A nanobody against a Mucorales Roadblock/LAMTOR2 domain protein

The starting design is a nanobody that sits against a helix near the C-terminus of its target, a Roadblock/LAMTOR2 domain-containing protein from Mucorales, and reaches over to a nearby strand and loops. All structures and binding outcomes here are computed predictions, and none has been measured.

Target: MESNFNQVCSRLFYSGLLVAMVTDRDGVVILKSSVCDEAKEAMIEPTMPTKFTIANNQASKLGLEHNKSIISVYEQYQVIQLDQSPLIITVIANSKANTGLFMNLGNDLLKLTEPLVNALNE

Starting nanobody: QVQLVESGGGLVRPGGSLRLSCAASGSSFNFLLWGWYRQAPGKQRELVARILTRSIIKYADSVKGRFTISRDNAKNAVYLQMNSLKPEDTAVYYCNAFSRDYGGERYWGQGTQVTVSS

This is the structural model for those sequences.
């Protein structure tokens, strides 16, 4: 699982991927891949997963049923977060890179982590 | 080759306490998910407790409030603190671990006997 996670992520580092991680709702890291360790560690707020949980709960109150993902675009970064309860997938990339690549990465990571989620729901 | 080894079982009177330990022997281990299961004579094996992170823990209803699961990643080990033991808790207790690698392969210990009786 971990080696496949790293391999899938590494294909996108030259396409603008900075960090991909799987966490619990408190931001405890389960799996992580980043373009470099030190520079990207300073960019990752430990509260990003908890803030996603709050935002996604609000987004699910719009009458369109449960929200599955939130895409946030900032001046230099874009953040794609997906709900795989009880896990959260967070992808951080360059804002000018193709958002569709990182949505596809998010879907690939959902499939890759599915055996772990199935074990949690037994 | 990874082997899980349970310890800490034994005979205890009702209301007593035991602490089970399980550690991986062999070269390495990075496990994502740890669990304790139990099997009483003539019954099917059941989940007792499971831990992924401090925020993702599940207990069987029959042990909630009495048992506490914890893990130590540095020691590659899982623990089960069992308080207020009842005769109904008598079983063989197995640890289980879900591998970080190898496609999510699961490993089982050989079990440790817990007996609660007067």
């Amino acid at each position: 699982m971990e080696s496949n996670f790293n391999q899938v992520c590494s294909r996108l580092f030259y396409s603008g991927l900075l960090v991909a991680m799987v966490t619990d709702r408190d931001g405890v890291v389960i799996l992580k891949s980043s373009v470099c360790d030190e520079a990207k560690e300073a960019m990752i707020e430990p509260t990003m997963p908890t803030k996603f949980t709050i935002a996604n709960n609000q987004a699910s109150k719009l009458g369109l049923e449960h929200n599955k993902s939130i895409i946030s675009v900032y001046e230099q970064y874009q953040v794609i977060q997906l709900d795989q309860s009880p896990l959260i997938i967070t992808v951080i990339a360059n804002s000018k890179a193709n958002t569709g690549l990182f949505m596809n990465l998010g879907n690939d990571l959902l499939k890759l982590t599915e055996p772990l989620v199935n074990a949690l729901n037994e | 080759q990874v082997q899980l080894v349970e310890s800490g079982g034994g005979l205890v009177r009702p209301g007593g306490s035991l602490r089970l330990s399980c550690a991986a022997s062999g070269s390495s281990f990075n496990f994502l998910l740890w669990g304790w299961y139990r099997q009483a004579p003539g019954k099917q094996r059941e989940l007792v407790a499971r831990i992924l992170t401090r925020s993702i823990i599940k207990y069987a209803d029959s042990v909630k409030g009495r048992f506490t699961i914890s893990r130590d990643n540095a020691k590659n080990a899982v623990y089960l603190q069992m308080n207020s033991l009842k005769p109904e808790d008598t079983a063989v207790y197995y640890c289980n671990a879900f591998s970080r690698d190898y496609g999510g392969e699961r490993y089982w210990g050989q079990g440790t006997q817990v007996t609660v009786s007067s």

Residues are numbered sequentially along each chain, not by an antibody scheme. The binder's L32 and L33 (CDR1), L52 and I56 (CDR2) and F98 (CDR3) cover a hydrophobic surface that includes target P115, L116, A119 and L120 on the helix and I30 on the strand. Around it, binder R50 hydrogen-bonds to the backbone of target L120, while T53 and S55 bond to target D24 and D26. In CDR3, R100 and R106 form salt bridges with target E2 and E122, and D101 also lies near E2. Each variant is compared with the baseline, the best design up to that point.

The first variant combines L52→I with D101→T and is favored by the calculation. I52 meets the same target residues as the leucine, I30, L116 and L120. T101 only grazes target M1, but no longer holds a negative charge beside E2. Binder L33 also gains target L116, and R50 gains A119 and E122, while T53 loses V28. Relief of charge repulsion is a plausible cause, though the edits cannot be separated. Both enter the baseline.

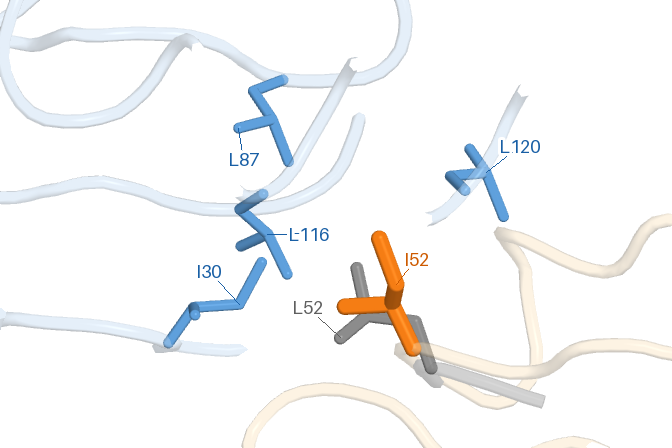
L52→I with target I30, L87, L116 and L120, showing the old side chain in gray, the new one in orange and the target's residues in blue. Dashes in these pictures mark polar contacts in a single prediction; the discussion ignores those that don't recur across predictions.

Pairing R50→N with T53→S makes essentially no computed difference. N50 still bonds to the backbone of target A119 and L120, but gives up arginine's backbone bond to E122 and its packing. S53 keeps the bond to target D24 while losing threonine's packing. New contacts may compensate: binder Y37 bonds to target E122, S55 bonds to D24, and K58 touches N121. Neither edit is kept.

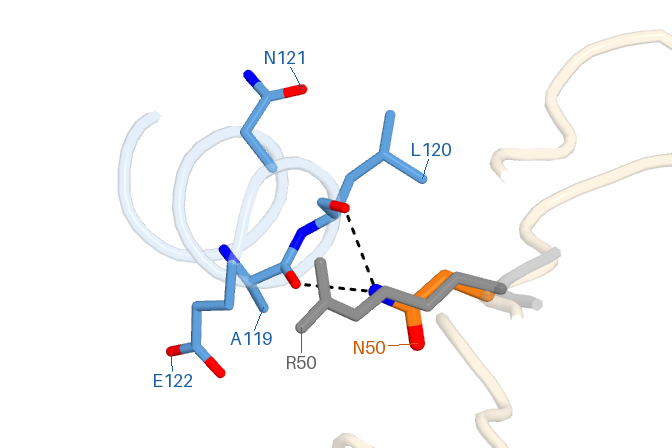
R50→N with target A119, L120, N121 and E122.

R106→K is disfavored by the calculation. Lysine preserves the salt bridge with target E122, so the contacts offer no clear explanation. Arginine stays.

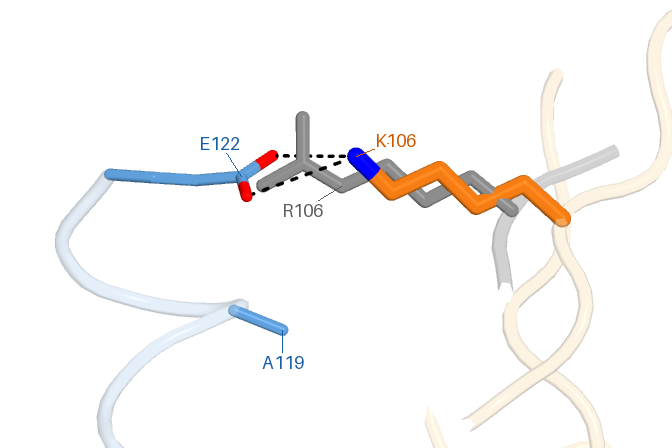
R106→K with target A119 and E122.

With T101→L, the change is computed to be favorable. Where threonine merely brushed target M1, leucine rests against target L31. The longer, nonpolar side chain probably buries surface that threonine could not reach. L101 joins the baseline.

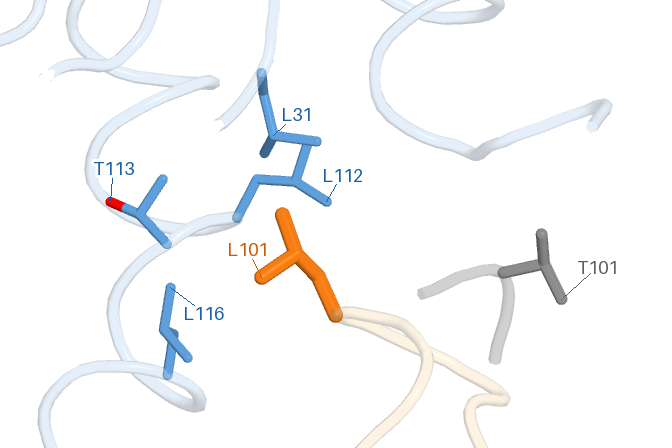
T101→L with target L31, L112, T113 and L116, the old binder laid onto the new pose.

The calculation strongly disfavors F29→D in CDR1. Neither residue makes a lasting contact with the target, so the interface does not account for this. A phenylalanine here often tucks into the nanobody's own core, and a charge in its place may unsettle the loop that carries L32 and L33.

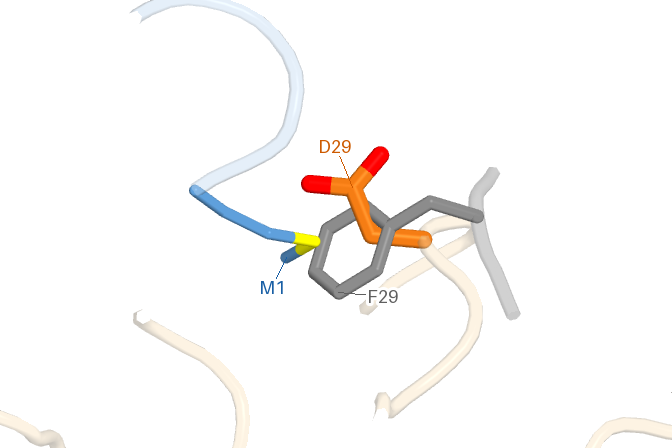
F29→D with target M1.

R50→Q is computed to be highly unfavorable. Arginine bonds to the backbone of target A119, L120 and E122, whereas glutamine keeps only the A119 bond and some contact with L120. Binder K58 also loses target L120, although Y102 picks up N4. Since asparagine held both A119 and L120 and was tolerated in its paired variant, the bond to the L120 backbone may matter more than the positive charge.

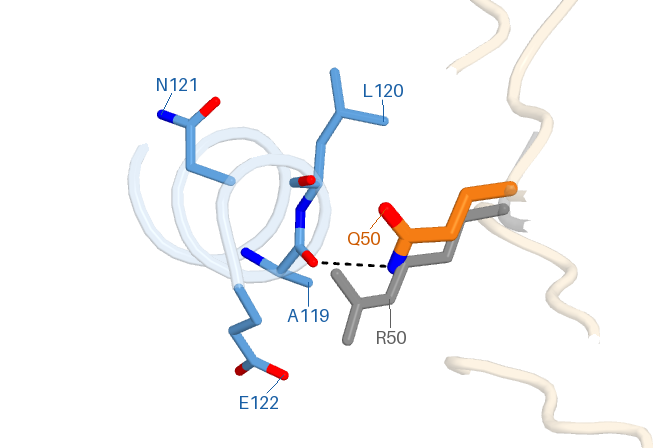
R50→Q with target A119, L120, N121 and E122.

For T53→N, the result is strongly unfavorable in the calculation. Threonine bonds to target D24 and fits against D24, V28 and I30; with asparagine, the complex cannot be placed reliably, so there are no new contacts to read. Taken with the earlier serine, this suggests a tight site suited to a small hydroxyl side chain.

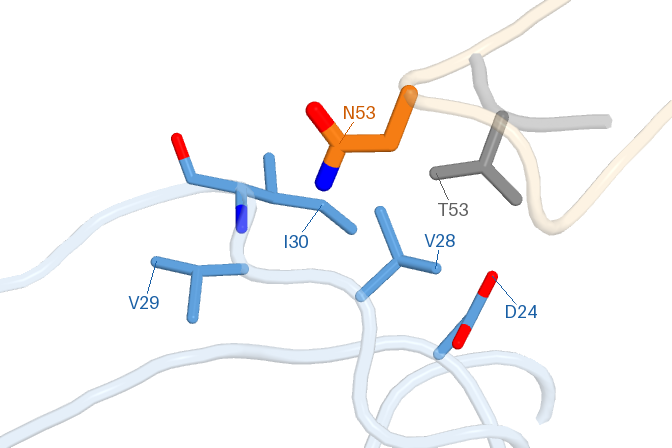
T53→N with target D24, V28, V29 and I30, the variant laid onto the earlier design's pose.

Next comes I56→L, which is heavily disfavored by the calculation. Isoleucine touches target D24, P86 and L120. Leucine keeps D24 and P86 but misses L120, and binder L32 loses target L116. The side chains are isomers, so shape is the likely issue: branching close to the backbone seems to help bridge the target's loops and helix.

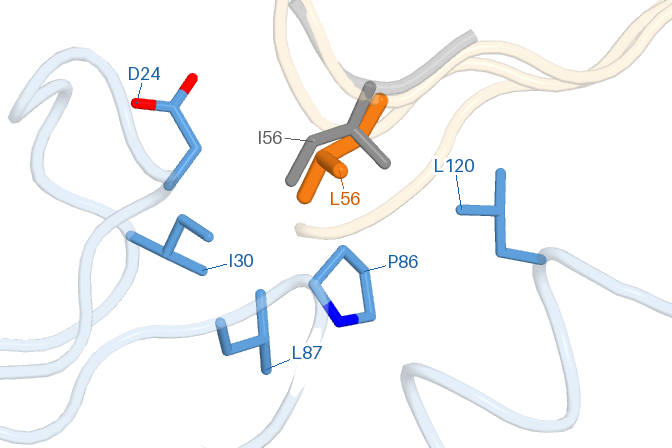
I56→L with target D24, I30, P86, L87 and L120.

The calculation favors R100→L. Although R100 forms a salt bridge in the starting design, in the current baseline it only skims target M1 and E2. Leucine instead lies against target P115, and the neighboring binder L101 gains M1. A loosely engaged charge appears to have been traded for useful nonpolar contact. L100 is carried forward.

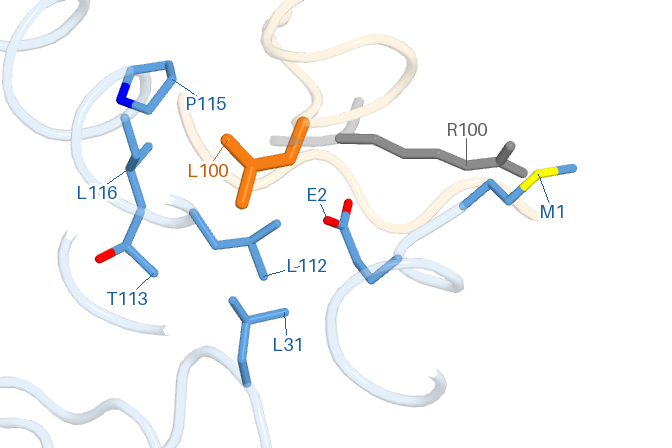
R100→L with target M1, E2, L31, L112, T113, P115 and L116.

I56→R is computed to be very unfavorable. Isoleucine's contacts with target D24, P86 and L120 give way to a complex with no dependable placement. Even with an aspartate nearby, a long, charged side chain probably cannot fill this compact, largely nonpolar space.

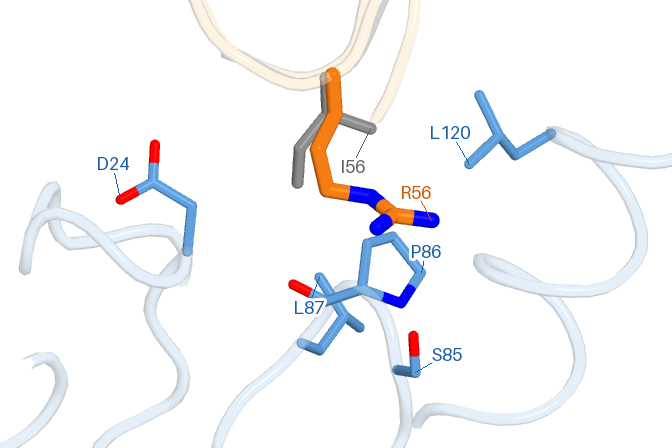
I56→R with target D24, S85, P86, L87 and L120, the variant laid onto the earlier design's pose.

Tried on the baseline that now carries L100, I56→L is again strongly disfavored by the calculation. Leucine once more retains target D24 and P86 but loses L120. This time binder K58 also lets go of target L120 and N121, and L101 of M1. The repeated loss of L120 supports the argument from shape.

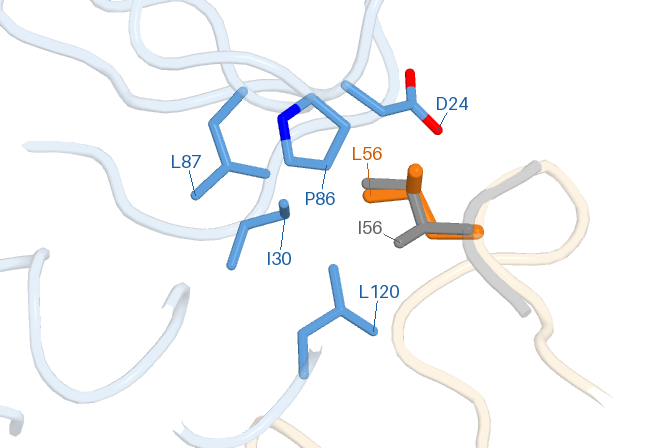
I56→L with target D24, I30, P86, L87 and L120.

N30→D is computed to be about neutral. Both side chains make only glancing contact with target E2, presumably too little for the added negative charge to matter. The baseline keeps asparagine.

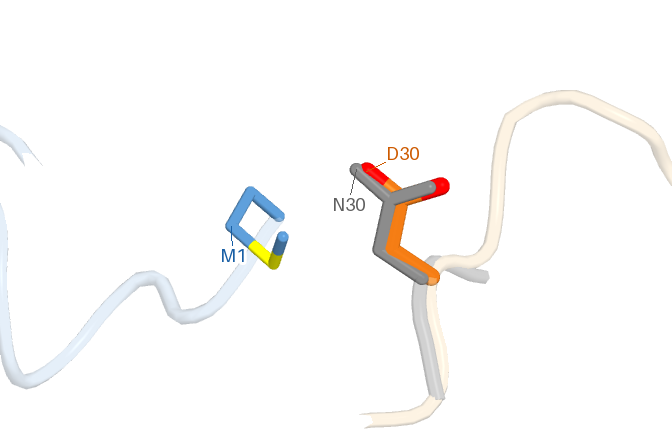
N30→D with target M1.

The calculation shows no real preference on L33→Q. Leucine lies against target A119 and L120. Glutamine keeps A119, loses L120 and adds a hydrogen bond to the backbone of L116, while binder L101 loses target M1. The new bond may roughly repay the lost packing, and the edit is not adopted.

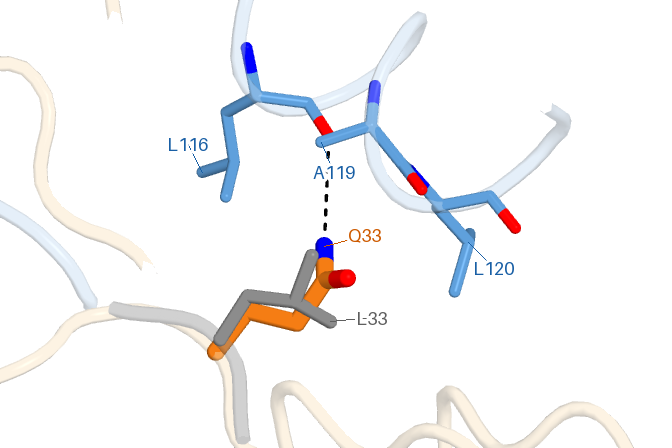
L33→Q with target L116, A119 and L120.

S55→V comes out unfavorable in the calculation. Serine hydrogen-bonds to target D26; valine can only press against D24 and D26. Binder T53 also loses target V28, and L101 loses M1. Putting a nonpolar group beside carboxylates while removing a bonding partner is the likely cost.

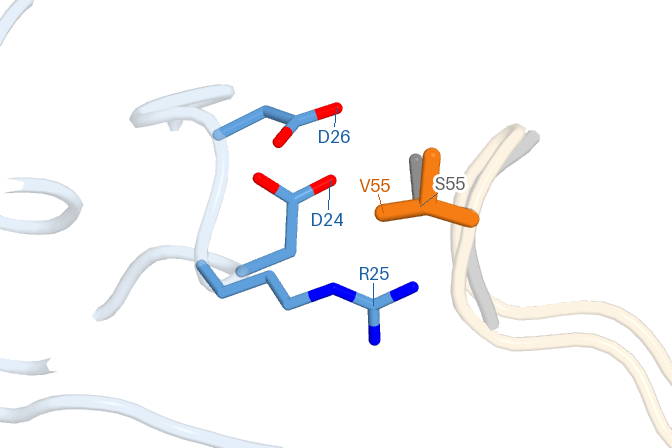
S55→V with target D24, R25 and D26.

On the present baseline, R106→K is computed to change little. Lysine holds the salt bridge to target E122 but lacks the bond that arginine now makes to the A119 backbone. The contacts do not explain why the edit was disfavored earlier and is neutral here. With no gain either time, arginine remains.

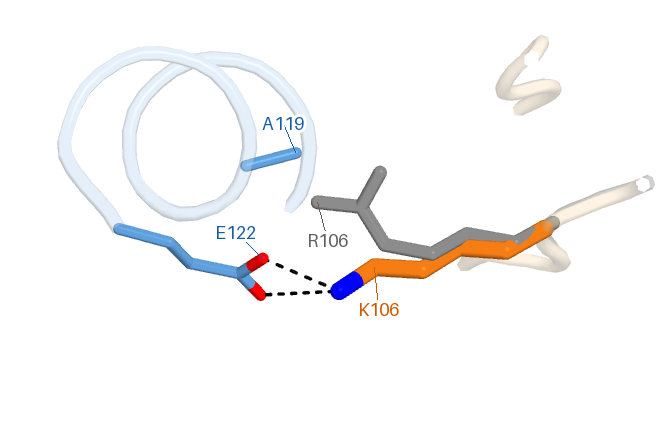
R106→K with target A119 and E122.

Together, K58→N and L101→W are disfavored by the calculation. Lysine lies along target L120 and bonds to N121, whereas the shorter asparagine scarcely reaches L120. Tryptophan touches target M1, as leucine does in this baseline, and adds no new partner. Binder R50 also loses its packing with target E122. The lost lysine contacts could explain the result, but neither edit is tested alone.

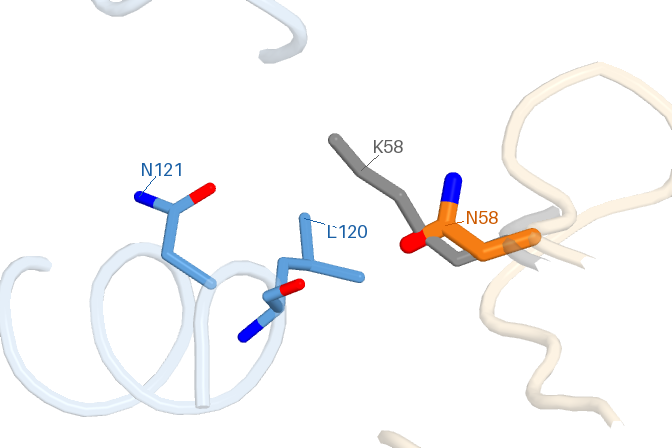
K58→N with target L120 and N121.

The combination of L100→F and G103→N is computed to be strongly unfavorable. F100 touches target L116 in place of P115, and N103 has no persistent contact where glycine lightly met P115. Binder L101 loses target M1, and R106 loses its bond to the A119 backbone. CDR3 may be displaced by the bulkier ring, by the loss of glycine's flexibility, or by both.

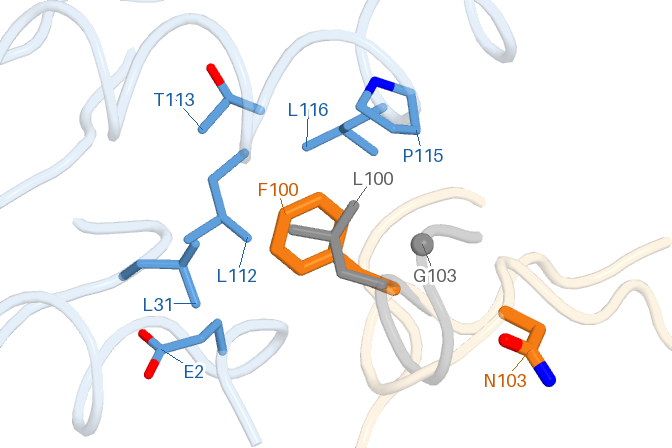
L100→F and G103→N with target E2, L31, L112, T113, P115 and L116.

The best design overall carries L52→I, R100→L and D101→L, the last by way of threonine. It is strongly favored over the start by the calculation, and its interface is predicted with confidence.

Final nanobody: QVQLVESGGGLVRPGGSLRLSCAASGSSFNFLLWGWYRQAPGKQRELVARIITRSIIKYADSVKGRFTISRDNAKNAVYLQMNSLKPEDTAVYYCNAFSLLYGGERYWGQGTQVTVSS

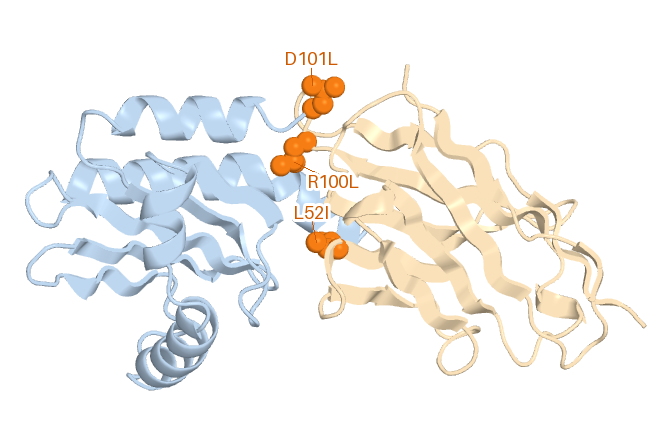
The whole final complex, with the target in pale blue, the binder in pale orange and the side chains that differ from the start as orange spheres.

For this target, the predictions favor a nonpolar center with well-placed polar groups around it. Binder L32, L33, I52, I56 and F98 cover the helix from target P115 to L120 and the adjoining I30, L31 and P86. Position 56 is particular about shape, preferring isoleucine to both leucine and arginine, whereas position 33 accepts a glutamine that bonds to the backbone. Leucines at binder 100 and 101, near target P115, M1 and L31, are favored over the original charges.

At the acidic loop bearing target D24 and D26, the predictions favor small hydroxyl side chains, T53 and S55. At the end of the helix they favor hydrogen-bond donors: R50 for the backbone of target A119 and L120, K58 for N121, and R106, the safer choice over lysine, for E122. They argue against glutamine at binder 50, asparagine at 53, valine at 55 and aspartate in place of F29, even though F29 makes no steady contact. Aromatic residues at 100 and 101 appear only in disfavored pairs of edits, so leucine is the better-supported choice at both.